Designing an antibody against ClpS from Rhodovibrio

This site on ClpS, the ATP-dependent Clp protease adapter protein from Rhodovibrio, poses a mixed chemical problem. Its largely helical surface sets aromatic and aliphatic side chains among glutamates, so a binder must cover nonpolar patches without stripping charged groups of water and leaving them unpaired. The binder is an antibody Fv with a heavy chain (HC) and a light chain (LC).

Target sequence: MNEDIVTPKTDASSKTARPRMYKVLLHNDDYTPREFVVAVLYSVFGMHESKAYSVMMTAHQQGTALVAVYAKDIAETKAQEACDMARQEGHPLMLSTEPDT

Starting design: VH: EVQLVQSGAEVKKPGESLKISCKGSGYDFTDYAIGWVRQMPGKGLEWMGIIFTFVGYARYSPSFQGQVTISADKSISTAYLQWSSLKASDTAMYYCARINVDLGGNVLDIWGQGTMVTVSS VL: DIQMTQSPSTLSASVGDRVTITCRASQSISTYLAWYQQRPGKAPKLLIYKASSLASGVPSRFSGSGSGTEFTLTISSLQPDDFATYYCQHSKLGKTGMTFGQGTKVEIK

Structure prediction before any mutation:
């Protein structure tokens, strides 16, 4: 949705109209092939390959990496799509969502 | 100018091997995956598979798993489609196309000119 | 596992006609839908991405709409260069990969 603040206004939007945003986090594991992680980030999250490789390496080095920030429904859907893609290949890859502040 | 240029037409006999190429130019080759698409004479477009050019990882449509090999040499910005033993039913036009995830999903924004492969005894 | 079905398979039309082509997905693909044009003897060319966004250089007489499972490509006033075959494609990459519709051939009446 939009970023907007309503000062004098008409109805239900007396609060911020901005949707609550959610982080999608990539978690490291020792079993999912690195190339597959890059494929998931590219295909599900629209990351160009070099960025996807960088995010994968961050998760490897630090345990987790930020993948993206979306509105809640989109974040959950994309995290689930990524996990489903991994399960179809027999990989334990884990992506989670949490509020972005 | 962003281009994919494919190798020339091939006339082969059943049982022969073949490797056709797709060279990218005008963009960072390793930032984009390359897809391969078959079109049998008079038929529609069929997805074959994808090569993630930075990591060299290929994924295949179930219909083509084990039937072809997709690979890339990023040092020369080139993707490949390869058969170890051609069949007459492999006669088709083969396209490579760049996948541009900036366009929302796996969209094929730039196509090669195609490579006609004819397999006959 | 997502099947894409186009209709009609063939369409006869005259220059100036409004043409509508329909594409149906076997399950929801949100707006992950692209349209391609293939002129006889030529490689396919991207026309529409994200269901409704025009690719660079595509004339404004082309438009796309839809989300979920039902999508349309419309040519508001058919031109001689538009006699071609049109393919829809879901742009989600899954276990089965991307899938094209079977194509719609637009022929001169």
């Amino acid at each position: 949705m939009n970023e907007d603040i309503v000062t004098p206004k008409t109805d239900a939007s007396s609060k911020t109209a901005r949707p609550r945003m959610y982080k999608v986090l990539l978690h490291n594991d020792d079993y999912t092939p690195r190339e597959f992680v890059v494929a998931v980030l590219y295909s599900v999250f629209g990351m160009h390959e070099s960025k996807a490789y960088s995010v994968m390496m961050t998760a490897h080095q630090q345990g987790t990496a930020l993948v993206a920030v979306y509105a809640k429904d989109i974040a959950e859907t994309k995290a689930q799509e990524a996990c489903d893609m991994a399960r179809q290949e027999g990989h334990p890859l884990m992506l989670s969502t949490e509020p972005d502040t | 100018e962003v281009q994919l240029v494919q190798s020339g037409a091939e006339v082969k006999k059943p049982g022969e091997s073949l490797k056709i190429s797709c060279k990218g130019s005008g963009y960072d080759f390793t930032d984009y995956a390359i897809g391969w698409v078959r079109q049998m004479p008079g038929k529609g477009l069929e997805w074959m598979g994808i090569i993630f050019t930075f990591v060299g990882y290929a994924r295949y449509s179930p219909s083509f798993q084990g039937q072809v090999t997709i690979s890339a040499d990023k040092s020369i910005s080139t993707a490949y489609l390869q058969w170890s033993s051609l069949k007459a039913s492999d006669t088709a036009m083969y396209y490579c196309a760049r996948i541009n995830v900036d366009l929302g999903g796996n969209v094929l924004d730039i196509w090669g000119q195609g490579t006609m492969v004819t397999v006959s005894s | 596992d997502i099947q894409m079905t186009q209709s009609p398979s063939t369409l006869s039309a005259s220059v100036g006609d409004r043409v509508t082509i329909t594409c149906r997905a076997s399950q929801s693909i949100s707006t992950y839908l692209a349209w391609y044009q293939q002129r006889p003897g030529k490689a396919p060319k991207l026309l529409i991405y994200k269901a409704s966004s025009l690719a660079s250089g595509v004339p404004s007489r082309f438009s796309g709409s839809g989300s979920g499972t039902e999508f349309t490509l419309t040519i508001s006033s058919l031109q001689p260069d538009d006699f071609a075959t049109y393919y829809c494609q879901h742009s989600k990459l899954g276990k089965t990969g991307m899938t094209f519709g079977q194509g719609t051939k637009v022929e001169i009446k």

All structures and binding effects here come from computation, not experiment. Numbering is sequential along each chain rather than by an antibody scheme. Binder residues carry HC or LC, and the rest belong to the target. Each trial starts from, and is compared with, the best design so far, called the reference.

1. Q: HC A33 lies against target Y42 and forms a backbone hydrogen bond to it, HC Y57 covers E35, F36 and A39, and HC R59 touches M85 and makes a salt bridge with E89. What does HC A33K/Y57L/R59K do? A: Predicted affinity decreases sharply. No reliable bound arrangement emerges, so the new contacts are unknown. A long, charged lysine may not fit where alanine sits, but this trial cannot separate the three replacements.

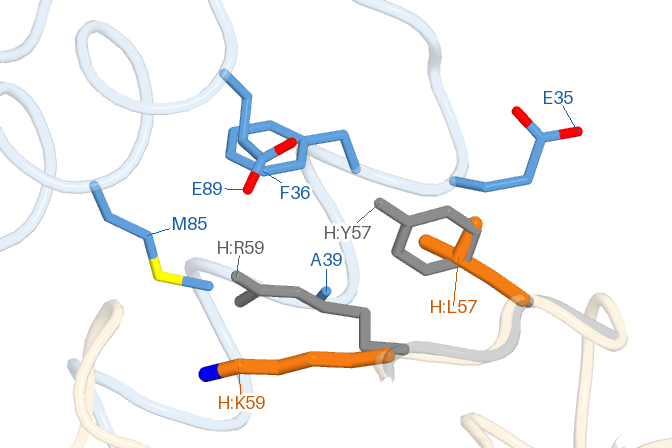
HC Y57L/R59K overlaid on the reference pose near E35, F36, A39, M85 and E89, with old side chains gray, new ones orange and target residues blue. These views use one predicted model apiece and draw its polar contacts as dashes; only those that persist from model to model count as bonds in the text.

2. Q: What happens with HC Y57L alone, replacing the CDR-H2 ring that rests on target E35, F36 and A39? A: There is a large decrease in predicted affinity, and again the binder cannot be placed with confidence. This replacement is damaging by itself. Leucine is hydrophobic, but probably cannot cover this stretch of helix as a broad, flat tyrosine does.

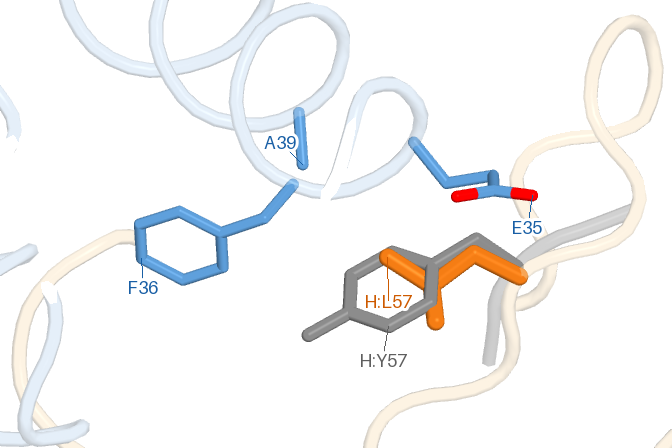
HC Y57L beside target E35, F36 and A39.

3. Q: HC V55, also in CDR-H2, nestles against target E35, V38 and Y53. How does HC V55H fare? A: Predicted affinity decreases greatly. The modelled complex is too uncertain to show new contacts. A larger, polar ring plausibly suits this spot less well than compact, nonpolar valine.

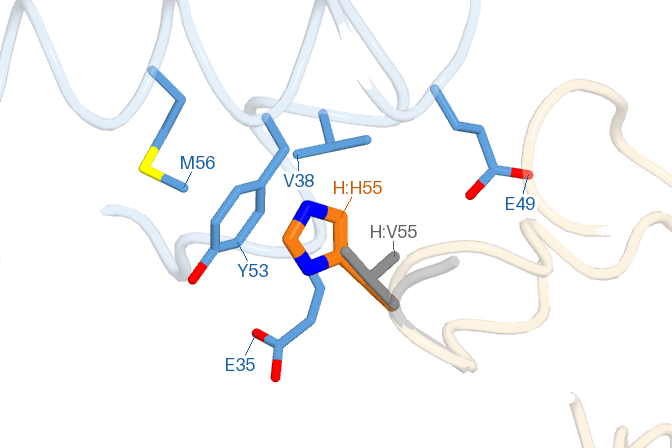
HC V55H overlaid on the reference pose near target E35, V38 and Y53.

4. Q: In CDR-H3, HC D102 touches target H48 and hydrogen bonds to it. What follows from HC D102W? A: A steep decrease in predicted affinity follows, with no dependable picture of the complex. Tryptophan removes the carboxylate that can accept a hydrogen bond from histidine and adds considerable bulk. Either change could be responsible.

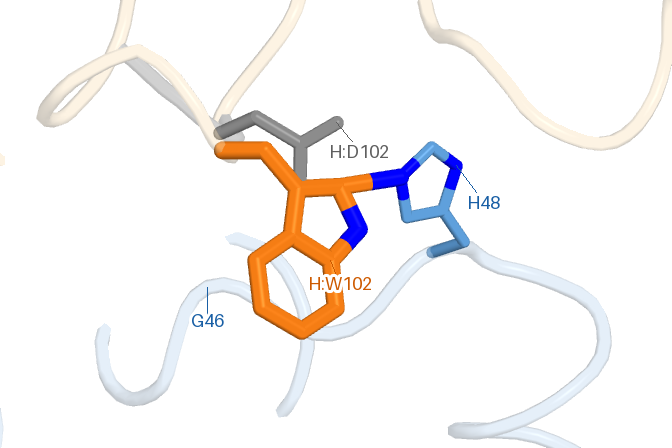
HC D102W beside target G46 and H48.

5. Q: What about HC D102N, which turns the same partner of target H48 into an amide of similar size? A: Predicted affinity again decreases sharply, and the binder's placement is uncertain. Bulk cannot explain this loss. Since asparagine can still form hydrogen bonds, the result suggests that aspartate's negative charge, or its pair of acceptor oxygens, matters near H48.

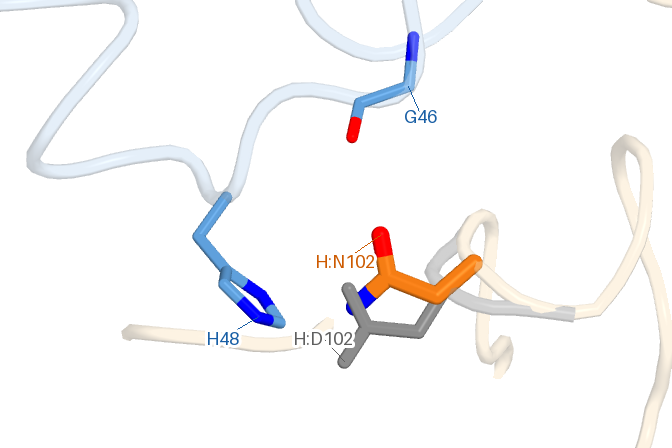
HC D102N beside target G46 and H48.

6. Q: HC T30 in CDR-H1 only grazes target E49 and S50, while HC V101 in CDR-H3 sits against Y42 and G46. What is the effect of HC T30D/V101F? A: Predicted affinity increases, and this becomes the reference. The binder shifts, with HC F101 meeting Y42 and S43 and HC D30 making no lasting contact. HC D31 and HC Y32 gain backbone hydrogen bonds to Y42. However, HC D31 loses bonds to H48 and S50 and approaches the like-charged E49, and HC Y32 leaves H48. The larger aromatic surface may help, but neither replacement is tested alone.

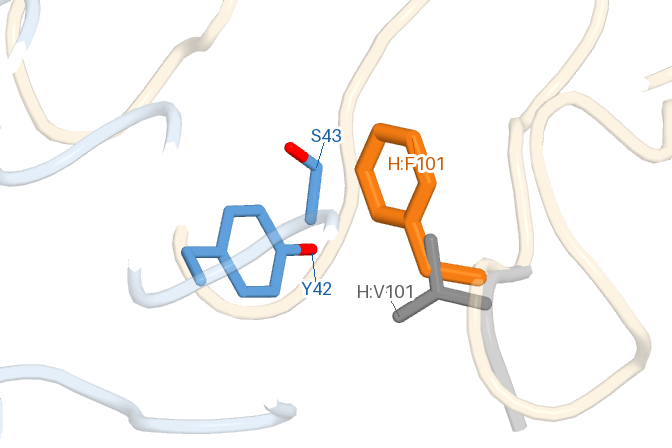
HC V101F near target Y42 and S43, with the earlier binder overlaid on the new pose.

7. Q: HC V55 now touches target E35 and V38. What does HC V55M do there? A: Predicted affinity decreases greatly, leaving no trustworthy pose. Methionine is nonpolar, so polarity alone cannot account for both this result and the one with histidine. The position more likely favors a short, branched side chain.

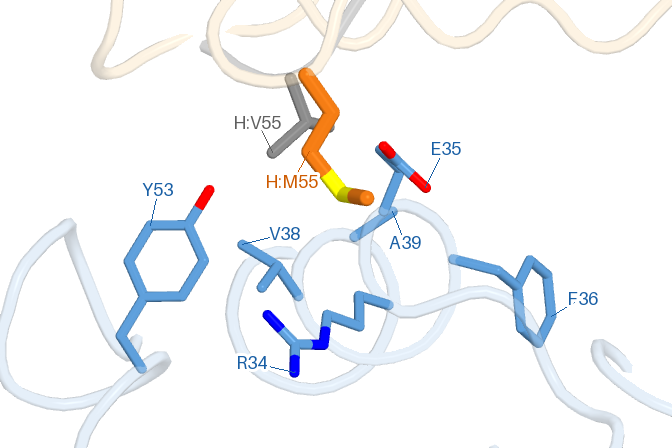
HC V55M overlaid on the reference pose near target E35, V38 and Y53.

8. Q: In this reference, HC D102 has no persistent target contact, and LC K95 in CDR-L3 just brushes D84 and Q88. How does HC D102E with LC K95S fare? A: The decrease in predicted affinity is large, and no bound arrangement is convincing. The reference's sparse contacts at these positions do not explain it. The longer acid may fit poorly, or the loss of a positive charge near an acidic helix may be costly.

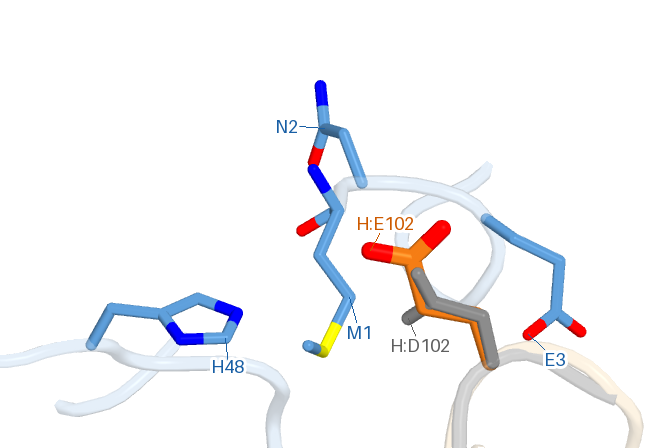
HC D102E overlaid on the reference pose, with target M1, N2, E3 and H48.

9. Q: LC G94 in CDR-L3 makes only glancing contact with target E81, D84, M85 and Q88. What comes of LC G94A? A: Predicted affinity increases, and the replacement is carried forward. Alanine settles against D84 and M85 and makes a backbone hydrogen bond to Q88. Its neighbor LC L93 gains contact and a backbone hydrogen bond with E81, while LC Y32 loses its bond to that glutamate. The added methyl group probably fills a small gap and may also steady the loop.

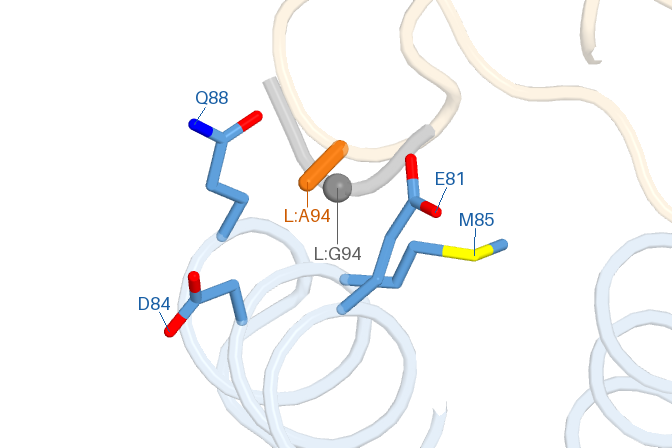
LC G94A beside target E81, D84, M85 and Q88.

10. Q: HC F101 rests on target Y42 and S43, whereas HC N100 and LC S53, in CDR-L2, have no stable target partners. What happens with HC N100D/F101V plus LC S53N? A: Predicted affinity decreases. In a shifted pose, HC V101 meets Y42 and G46, HC D100 skims Y42 and H48, and LC N53 stays unengaged. HC D31 trades its backbone bond to Y42 for bonds to H48, E49 and S50, and HC Y32 also loses its bond to Y42. A poorly paired new charge could be the cost, but the cause is not isolated.

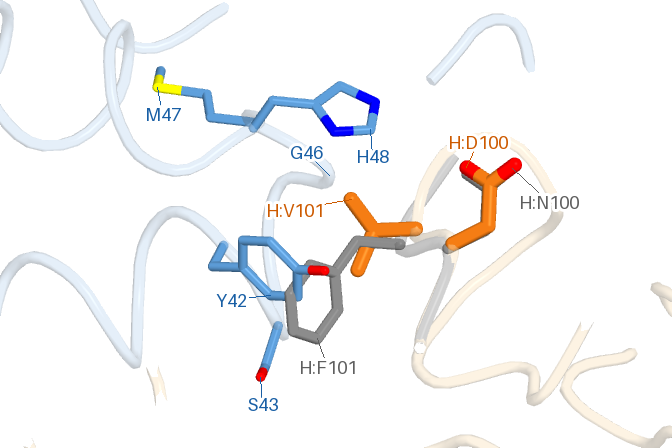
HC N100D/F101V near target Y42, S43, G46 and H48, with the earlier binder overlaid on the new pose.

11. Q: HC Y32 makes a backbone hydrogen bond to target Y42, HC F101 covers Y42 and S43, and LC T96 scarcely reaches Q88. What is the effect of HC Y32H/F101L with LC T96R? A: The combination decreases predicted affinity. The binder moves, HC L101 contacts Y42, G46 and H48, and LC R96 forms a salt bridge with E89. HC H32 only brushes Y42 and H48, and both it and HC D31 lack the earlier backbone bonds to Y42. Those losses may outweigh the new ion pair.

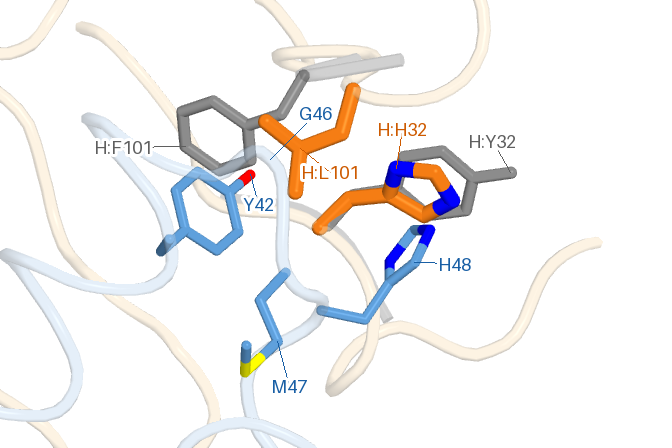
HC Y32H/F101L near target Y42, G46 and H48, with the earlier binder overlaid on the new pose.

12. Q: HC D31 hydrogen bonds to target Y42 and H48, HC F52 touches A39 and S43, and HC F101 touches Y42 and S43. What does HC D31N/F52L/F101L do? A: Predicted affinity decreases as the pose changes. HC N31 retains only a faint contact with H48, HC L52 meets A39, Y42 and E49, and HC L101 meets Y42 and H48. CDR-H2 gains backbone bonds to E49, but HC Y57 loses a hydrogen bond to E89. Giving up two rings and a charged partner for H48 may cost more than the rearrangement returns.

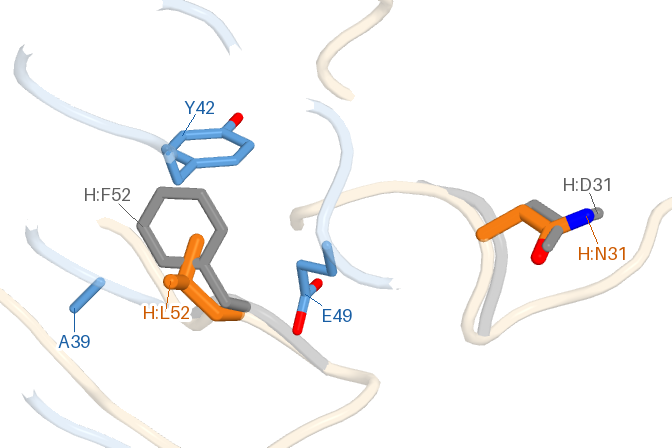
HC D31N/F52L with target A39, Y42 and E49, and the earlier binder overlaid on the new pose.

13. Q: HC F101 lies on target Y42 and S43, HC V107 in CDR-H3 has no regular target contact, and LC T96 grazes Q88. How does HC F101V/V107A with LC T96K fare? A: Predicted affinity increases, making this the reference. The pose shifts, HC V101 returns to Y42 and G46, and LC K96 lies against Q88. HC D31 exchanges its bond to Y42 for bonds to E49 and S50, while HC A107 remains off the interface. HC F101V also appears in trial 10, so the accompanying replacements seem to decide the outcome. Lysine may suit the acidic helix, and alanine may alter the loop's shape, but neither can be credited separately.

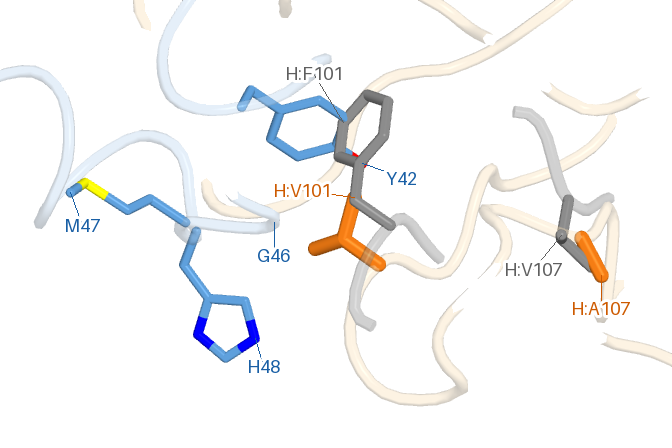
HC F101V/V107A with target Y42, G46, M47 and H48, and the earlier binder overlaid on the new pose.

14. Q: HC A33 presses against target Y42 and makes backbone hydrogen bonds to Y42 and E49, while LC L93 touches Y42 and S43. What follows from HC A33V with LC L93H? A: Predicted affinity decreases steeply, and the new contacts cannot be established. Both replacements border Y42. Valine may crowd the backbone bonds, consistent with the lysine in trial 1, or histidine may spoil a nonpolar contact.

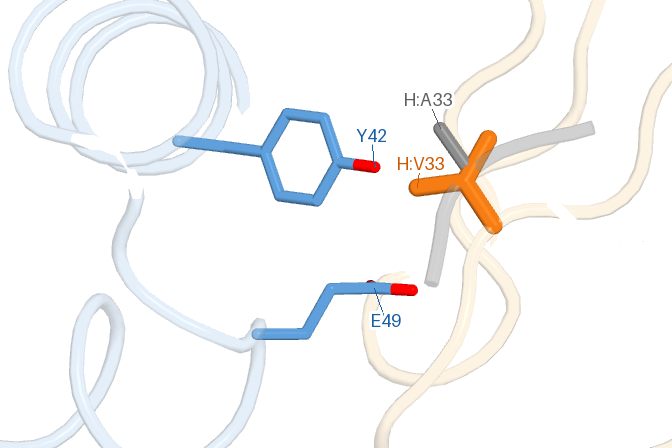
HC A33V beside target Y42 and E49.

15. Q: HC D31 touches target H48 and hydrogen bonds to E49 and S50, and HC V55 contacts E35, V38 and Y53. What comes of HC D31S/V55Y? A: The result is a decrease in predicted affinity. HC S31 keeps most of these contacts but loses the bond to the S50 backbone. HC Y55 retains valine's partners and adds R34, yet HC F54 leaves S50 and HC A33 loses its backbone bond to E49. The bigger ring may displace its neighbors, or serine may support the polar network less well.

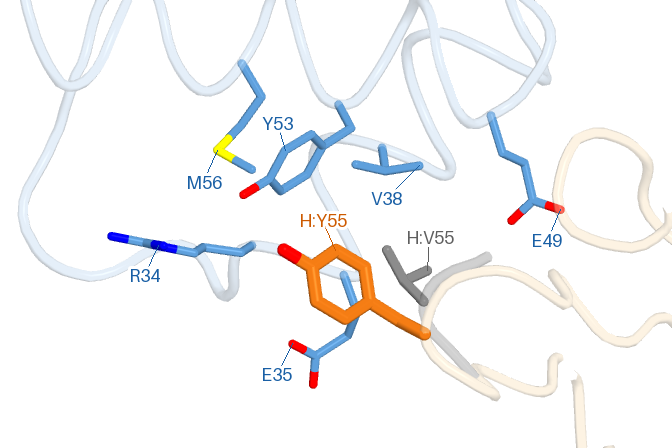
HC V55Y beside target R34, E35, V38 and Y53.

16. Q: HC D102 once more touches and hydrogen bonds to target H48. What does HC D102F do? A: Predicted affinity decreases greatly. Phenylalanine lies against M47 and H48 but cannot make aspartate's hydrogen bond. Bonds from HC Y32 to H48, HC D31 to the S50 backbone and HC A33 to E49 also disappear. Added nonpolar contact appears a poor exchange for this polar network.

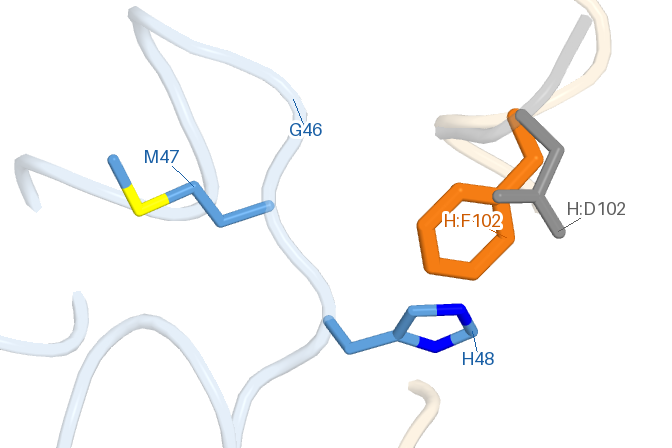
HC D102F beside target G46, M47 and H48.

The best design is the one from trial 13, with a confidently modelled interface and a large increase in predicted affinity over the start. It carries HC T30D/V107A and LC G94A/T96K, with HC position 101 back at valine.

Final design: VH: EVQLVQSGAEVKKPGESLKISCKGSGYDFDDYAIGWVRQMPGKGLEWMGIIFTFVGYARYSPSFQGQVTISADKSISTAYLQWSSLKASDTAMYYCARINVDLGGNALDIWGQGTMVTVSS VL: DIQMTQSPSTLSASVGDRVTITCRASQSISTYLAWYQQRPGKAPKLLIYKASSLASGVPSRFSGSGSGTEFTLTISSLQPDDFATYYCQHSKLAKKGMTFGQGTKVEIK

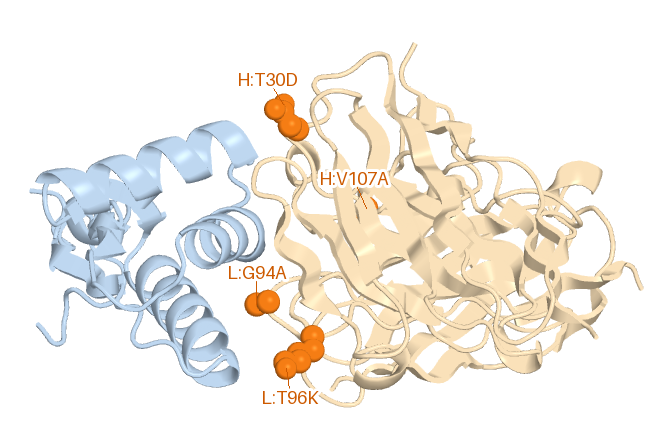
The whole final complex, with the target pale blue, the binder pale orange and side chains that differ from the start as orange spheres.

The predictions favor a close fit around target Y42, supplied by small HC A33, aromatic HC F52, and nonpolar HC V101 and LC L93. Phenylalanine also serves at HC position 101, in a different pose. Against the helix bearing E35, V38 and A39, they favor compact HC V55 and the ring of HC Y57. Target H48, E49 and S50 call for hydrogen bonding, provided by HC D31, HC Y32, HC T53, nearby backbone groups and HC D102, where no tested alternative matches aspartate.

Along the acidic helix from K78 to E89, the favored design places LC A94 on M85 and LC K96 on Q88, with salt bridges from LC K92 to E81 and HC R59 to E89. Of these, only the alanine's benefit is shown in isolation. The predictions argue against enlarging HC V55, exchanging HC Y57 for leucine, trading HC D102 for a neutral or bulky residue and, less certainly, crowding target Y42 from HC position 33.